# Shaping a minibinder for a bacterial carrier domain

Let's begin with a serine, set between an aspartate and a leucine at the start of a helix. In carrier domains, the serine of this motif typically bears the phosphopantetheine arm. Our target is a carrier domain-containing protein from an Actinomycetota bacterium, and our design is a 71-residue minibinder.

Target: MSVDVNAILELMVAELDLDEGEIEPTSTMDEVENWDSLGHLRVCMALEAAHGVKIPMEKVPELVSVPAIVAFLENT

Starting binder: MPLSAAENFEEFERLLREGEDVEEALEYLREFAKQMGLEPFFREFEKLSKTQLKKNADEIIEIAKYFFGLQ

Computed backbone of the complex, before any changes:
């Protein structure tokens, strides 16, 4: 599907309770303090709801960067 | 006698909401996931810290229900 990177960032700001600038199109999970294990599950649920997709269980631990999330959605 | 999948999930919920034996609660969730053929997904829950488990029981239960296909 066509992916709007800014929409992904806005979703993550809301789900992870981030300040502006805490996440960028190149950010990884280990660089973003509030992107912890519970936050990650919350983001995955929100991504499924917002995009009408199912994330395979094996992919959940792999979607640990904004580029990885964008790539997954583009290939869905 | 081994618990059923439903009984294991109920024990997970009970112990997690009580907030005292959260590591034991995860062992019930592990056994539930094994019985459902979804043990690889349990590994995401295993990453949760003891503090997160104690502070966020209701949210974690709802997330588990969502990903394991329970209501």
């Amino acid at each position: 599907m066509s992916v709007d990177v800014n929409a992904i960032l806005e979703l993550m700001v809301a789900e992870l309770d981030l300040d502006e600038g805490e996440i960028e199109p190149t950010s990884t999970m280990d660089e973003v303090e509030n992107w912890d294990s519970l936050g990650h599950l919350r983001v995955c649920m929100a991504l499924e709801a917002a995009h009408g997709v199912k994330i395979p269980m094996e992919k959940v631990p792999e979607l640990v960067s904004v580029p990885a999330i964008v790539a997954f959605l583009e290939n869905t | 006698m081994p618990l059923s999948a439903a009984e294991n999930f109920e024990e997970f919920e009970r112990l997690l909401r009580e907030g005292e034996d959260v590591e034991e609660a995860l062992e019930y969730l592990r056994e539930f996931a094994k019985q459902m053929g979804l043990e690889p997904f349990f590994r995401e829950f295993e990453k949760l810290s003891k503090t997160q488990l104690k502070k966020n029981a209701d949210e974690i239960i709802e997330i588990a229900k969502y990903f394991f296909g329970l209501q």

The structures are models, so take every effect on binding as a prediction too.

Binder helix 3 lies against target L41, M57, V60 and P61, while helix 4 meets target D36, L38, L41, R42, M45 and E48. The loop between them touches our serine, S37. Each mutant is made from the best design so far, which we call the template, and takes its place only by scoring above it.

## K47->R + E59->Q + F67->M

This mutant scores far below the template. Beforehand, binder E59 forms a salt bridge with target R42, and binder F67 rests on target L41 and M45. Afterwards the binder cannot be placed reliably, so we cannot single out a cause.

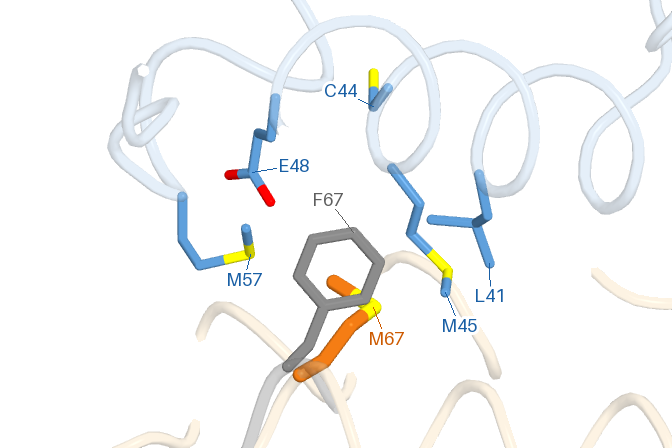
F67->M near target L41, C44 and M45, with the old side chain gray, the new one orange and target residues blue. In every panel, a dashed line is a polar contact in that particular model; the text follows the consensus of the predictions, so the two can differ.

## L38->I + F45->L

Together these are predicted to impair binding greatly. Binder position 38 still meets target M57, and position 45 gains firmer contact with target L41, although binder E44 loses target V60. These modest shifts hardly explain the drop.

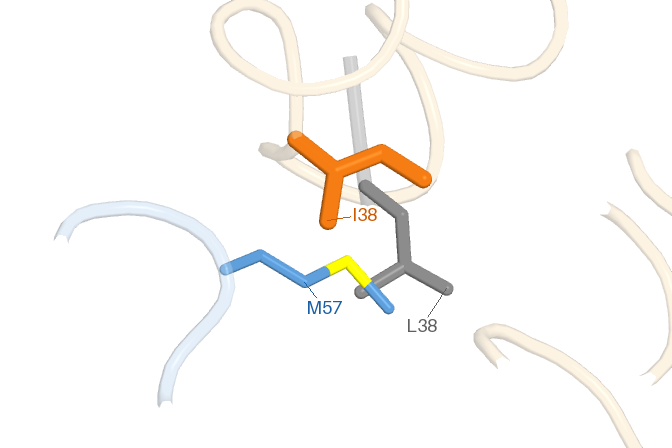
Binder L38->I beside target M57.

## F41->A + K47->Q + I63->V

Here we land below the template. Binder A41 keeps target M57, Q47 only grazes target S37, and V63 keeps target L41 and M45. Alanine and valine may bury less surface against the same partners.

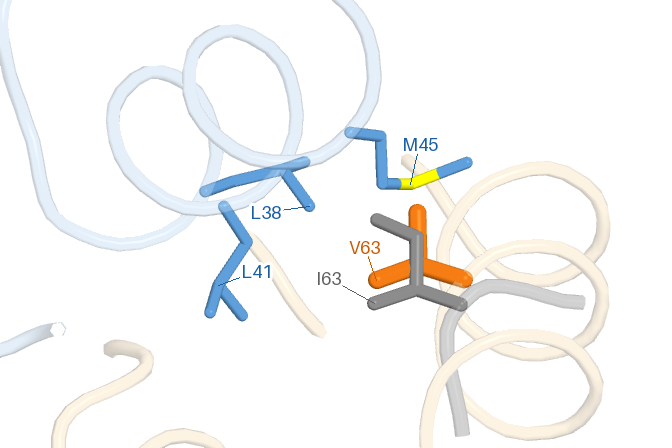
I63->V with target L38, L41 and M45.

## F41->L

This replacement is predicted to improve binding. Both side chains reach from helix 3 to target M57, so the contacts offer no clear reason; perhaps leucine fits more easily than a rigid ring. We carry it forward.

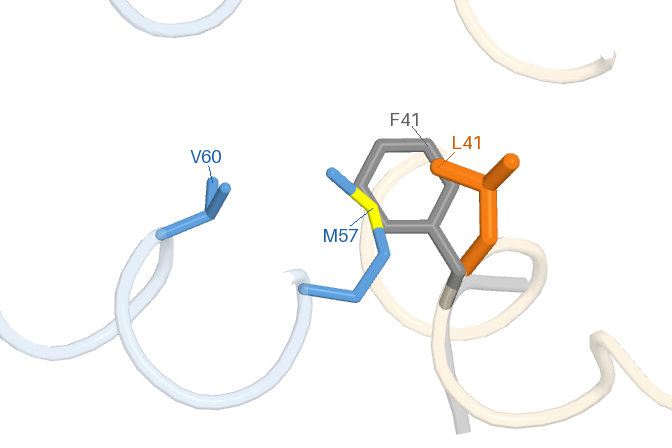
F41->L with target M57 and V60.

## Y66->H

Histidine scores below the template. Like tyrosine, it lies against target M45 and E48 and hydrogen-bonds to the latter. Next door on helix 4, however, binder F67 loses target L41, which may contribute.

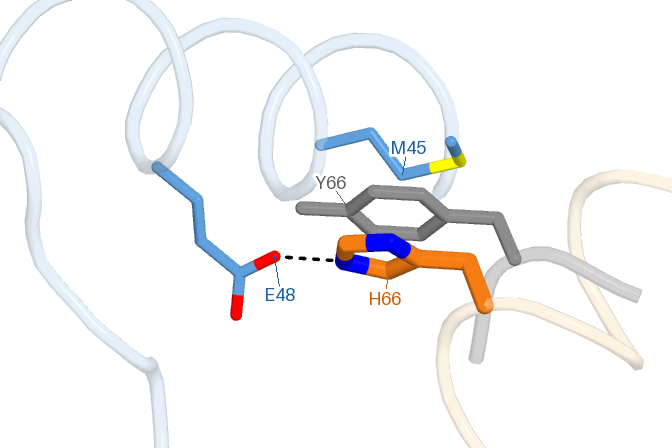
Y66->H with target M45 and E48.

## K47->R + F67->I

The prediction is severely impaired binding. In the template, binder K47 makes a backbone hydrogen bond to target S37, and F67 spans target L41, C44 and M45. The mutant has no trustworthy bound arrangement. Losing the ring is a plausible cause, but K47->R again comes with it.

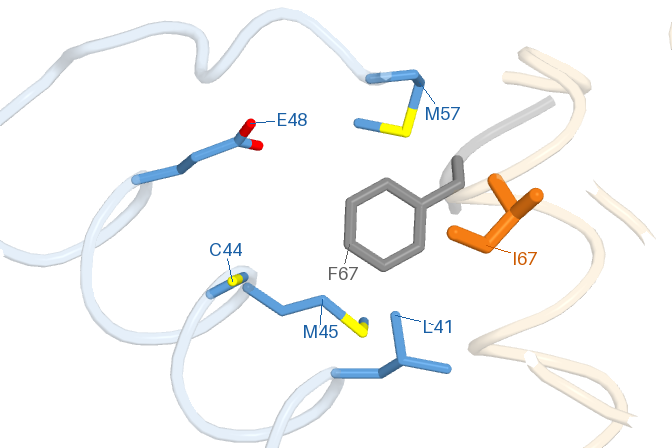
F67->I near target L41, C44 and M45.

## L41->I

This mutant scores about level with the template. Isoleucine, similar in size and just as nonpolar, preserves the contact with target M57. Leucine stays.

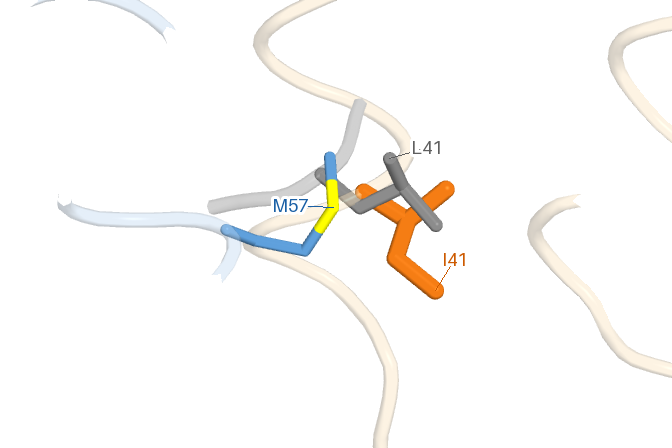
Binder L41->I beside target M57.

## M36->K + E44->L + Y66->H

The trio scores above the template. On helix 3, binder E44 touches target V60 and P61; leucine keeps both, adds target S37 and H40, and makes a backbone hydrogen bond to the serine. A nonpolar side chain probably suits the valine and proline better than a carboxylate, which is costly to shield from water.

Binder K36 has no lasting target contact, and Y66->H alone scores lower, so L44 is our likeliest explanation, though it is not isolated. Binder N56 also gains a hydrogen bond to target R42. All three replacements enter the template.

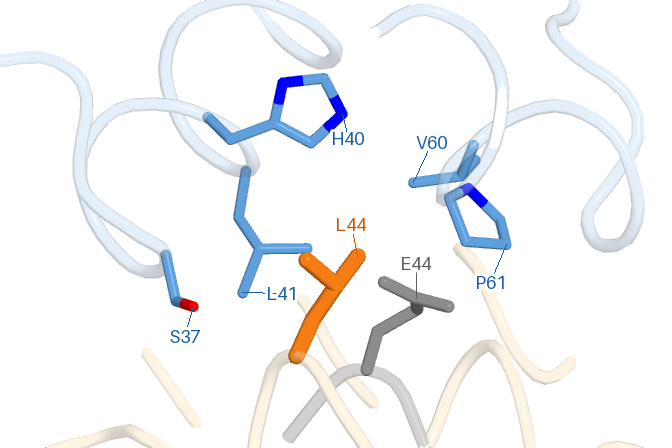
E44->L among target S37, H40, V60 and P61.

## L38->D + I63->L + F67->V

These replacements are predicted to impair binding sharply. Binder D38 loses target M57, while L63 keeps isoleucine's partners. Binder F67 now covers target C44, M45, E48 and V60, but valine reaches only M57, suggesting it is too small for that patch. Binder L44 also loses its hydrogen bond.

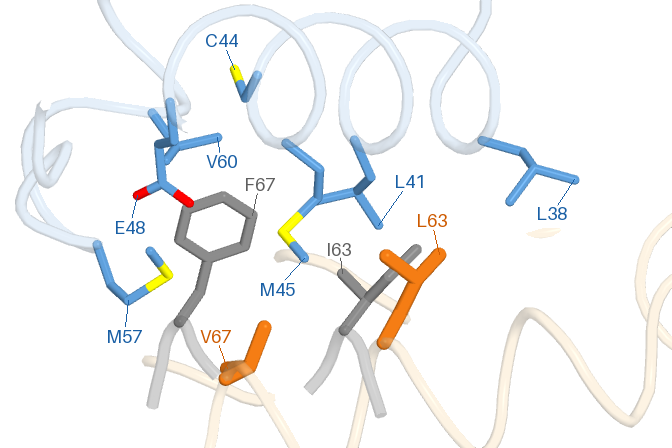
F67->V + I63->L with target L41, C44, M45, M57 and V60.

## Y28->H + T51->E + Q52->E

This combination falls far below the template. Binder positions 28 and 51 make no persistent target contact, before or after. Binder Q52 hydrogen-bonds to target D36, and glutamate puts a negative charge beside that aspartate instead. Repulsion is a reasonable suspect.

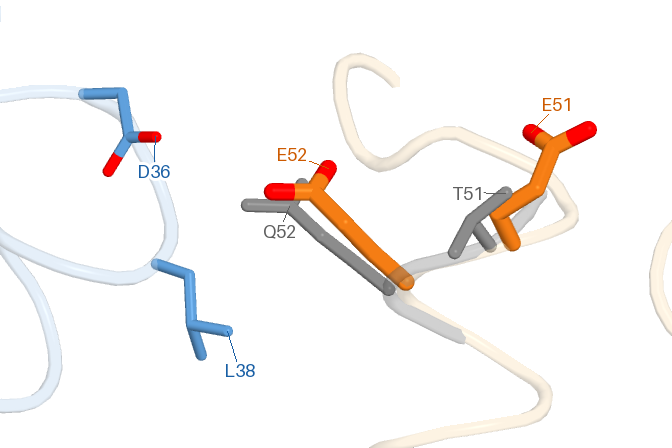
Q52->E + T51->E with target D36 and L38.

## L41->F + K47->Y + I63->F

The aromatic trio scores far below the template. Binder F41 trades target V60 for M57 and E58, Y47 merely brushes target S37, and F63 adds target L38 and R42. Meanwhile binder L44 and F67 both lose partners, so the added bulk may disturb the existing fit.

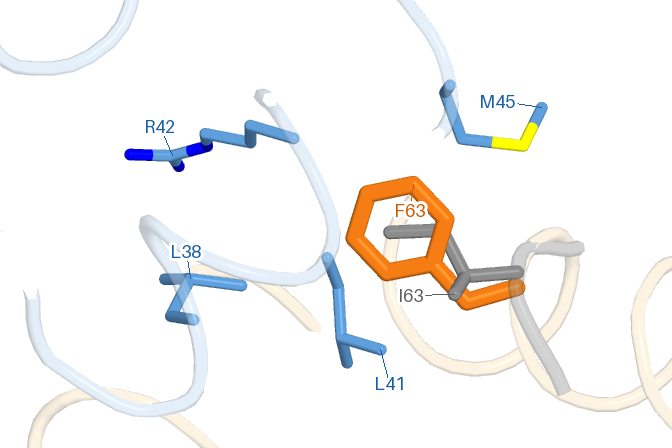
I63->F among target L38, L41, R42 and M45.

## L38->G + P40->L

This helix 3 pair is predicted to improve binding. Glycine nearly gives up target M57, and leucine takes over proline's contact with target P61. Binder L41 and F68 now reach target M57, perhaps using the vacated room. Removing proline may also help the helix. We cannot divide the credit, and both go forward.

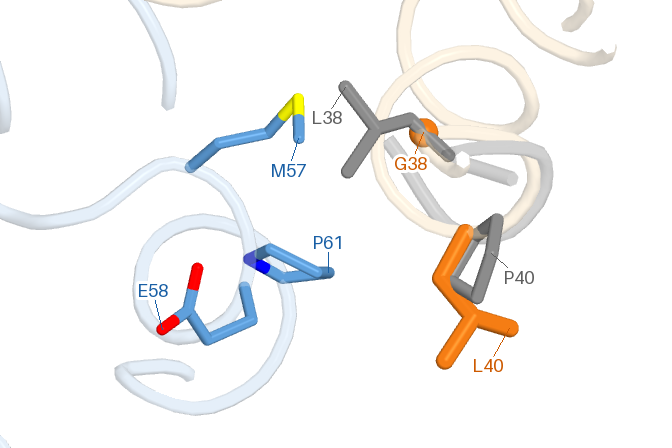
Binder L38->G + P40->L with target M57, E58 and P61.

## G38->P

Proline scores below the template. It touches target M57 and E58, where glycine makes little contact, but binder F68 loses M57 and binder L44 no longer nestles against target S37. Its ring may crowd out more useful contacts or strain the helix.

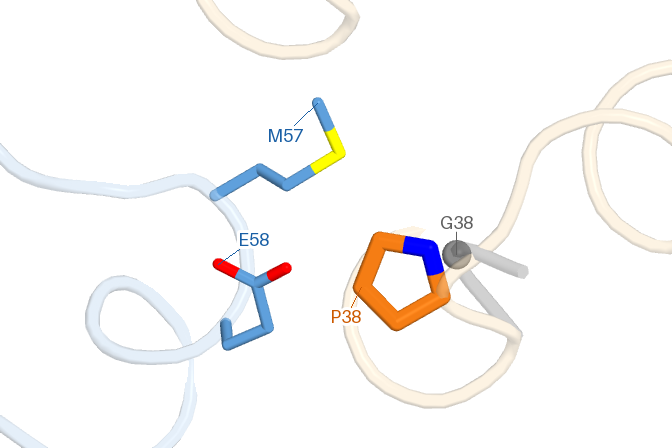
G38->P beside target M57 and E58.

## E59->W + F67->L

Predicted binding is greatly impaired. Tryptophan lies against target L38 and R42 but cannot reproduce glutamate's salt bridge. Binder L67 keeps target M45 and gains a backbone hydrogen bond to target K54, yet loses target C44, E48 and V60. Either replacement could be costly.

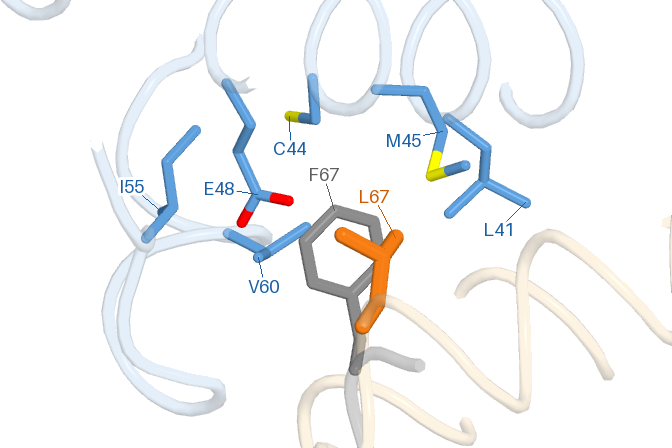
F67->L with target C44, M45, E48 and V60.

## N56->M

Predicted binding hardly changes. This helix 4 position exchanges a hydrogen bond to target R42 for nonpolar contact with target L38, possibly an even trade. The template keeps asparagine.

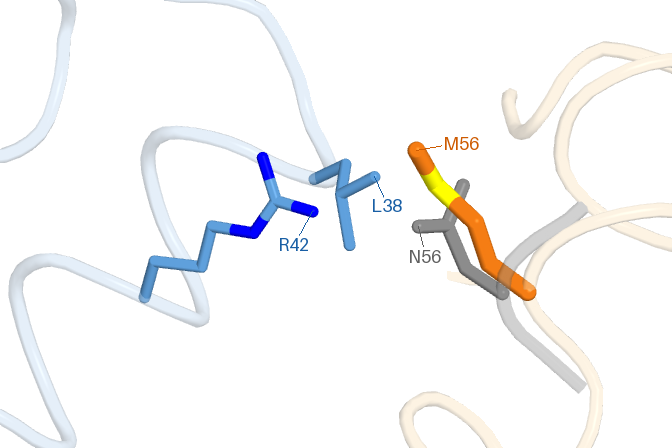
N56->M with target L38 and R42.

## Q52->W + F67->Y

This pair scores far below the template. Tryptophan retains target L38 but loses the hydrogen bond to target D36. Tyrosine keeps phenylalanine's partners and adds hydrogen bonds to target E48 and the backbone of C44 and M45. Those may not repay burying a hydroxyl, or the damage may lie at binder position 52.

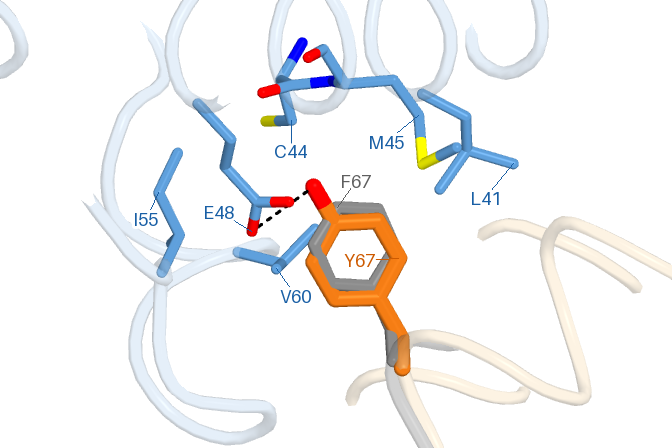
F67->Y with target C44, M45, E48 and V60.

## L41->I + L48->I

We get roughly a tie with the template. Binder I41 still meets target M57 and V60. In the loop, binder I48 keeps target L38 and lets go of S37, apparently at little net cost. Neither is retained.

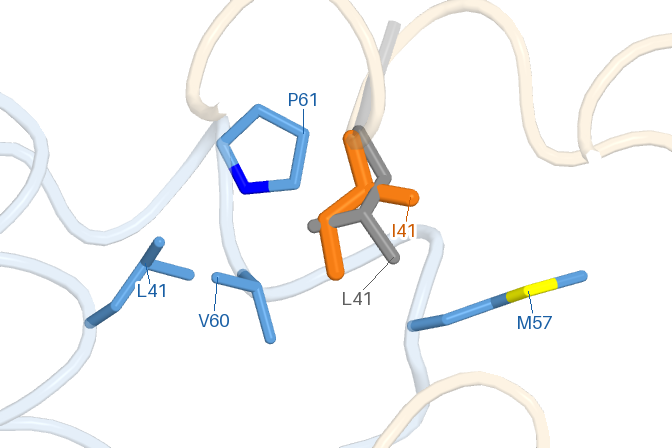
Binder L41->I with target L41, M57, V60 and P61.

## L44->I

Isoleucine scores about the same as the template. It swaps target H40 for target L41 while keeping S37, V60, P61 and the backbone hydrogen bond. Either aliphatic shape seems to suit, and leucine remains.

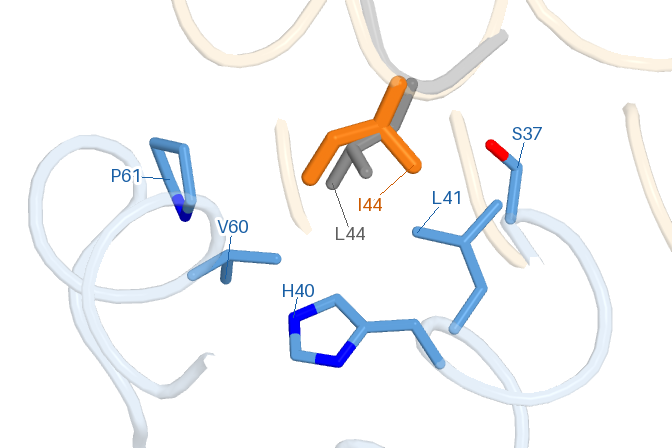
L44->I among target S37, H40, L41, V60 and P61.

## E20->K + L48->F + D58->E

These leave predicted binding essentially unchanged. Binder positions 20 and 58 have no stable target contact either way. Binder F48 adds target L41 to S37 and L38, suggesting room for a ring in this loop. The template stands.

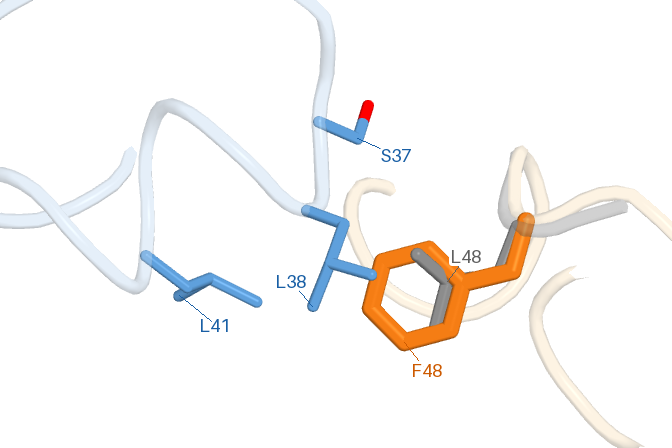
L48->F with target S37, L38 and L41.

## M36->K + L38->G + P40->L + F41->L + E44->L + Y66->H

Our best design carries these replacements, scores far above the start, and has a confidently predicted interface.

Final binder: MPLSAAENFEEFERLLREGEDVEEALEYLREFAKQKGGELLFRLFEKLSKTQLKKNADEIIEIAKHFFGLQ

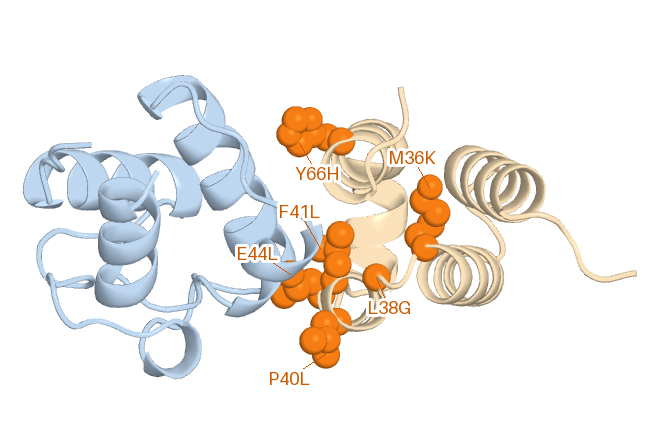
The final complex, with the target pale blue, the binder pale orange and side chains that differ from the start as orange spheres.

So what does this target want? On binder helix 3, the predictions favor aliphatic side chains at positions 40, 41 and 44, covering target M57, V60 and P61 and reaching S37. Leucine and isoleucine do about equally well at 41 and 44, and glycine is preferred to proline at 38. Loop position 48 accepts several hydrophobic shapes.

On helix 4, they favor binder F67 against target C44, M45 and V60, and binder I63 against target L41 and M45. Polar partners accompany them: binder Q52 for target D36, E59 for target R42, and a hydrogen-bonding ring at 66 for target E48, where tyrosine beats histidine in the direct comparison.

The predictions argue against placing an acid beside target D36, dropping the salt bridge to target R42, or changing binder I63 or F67, though each warning comes from combined replacements. And be wary of bulk that gains contacts at its neighbors' expense.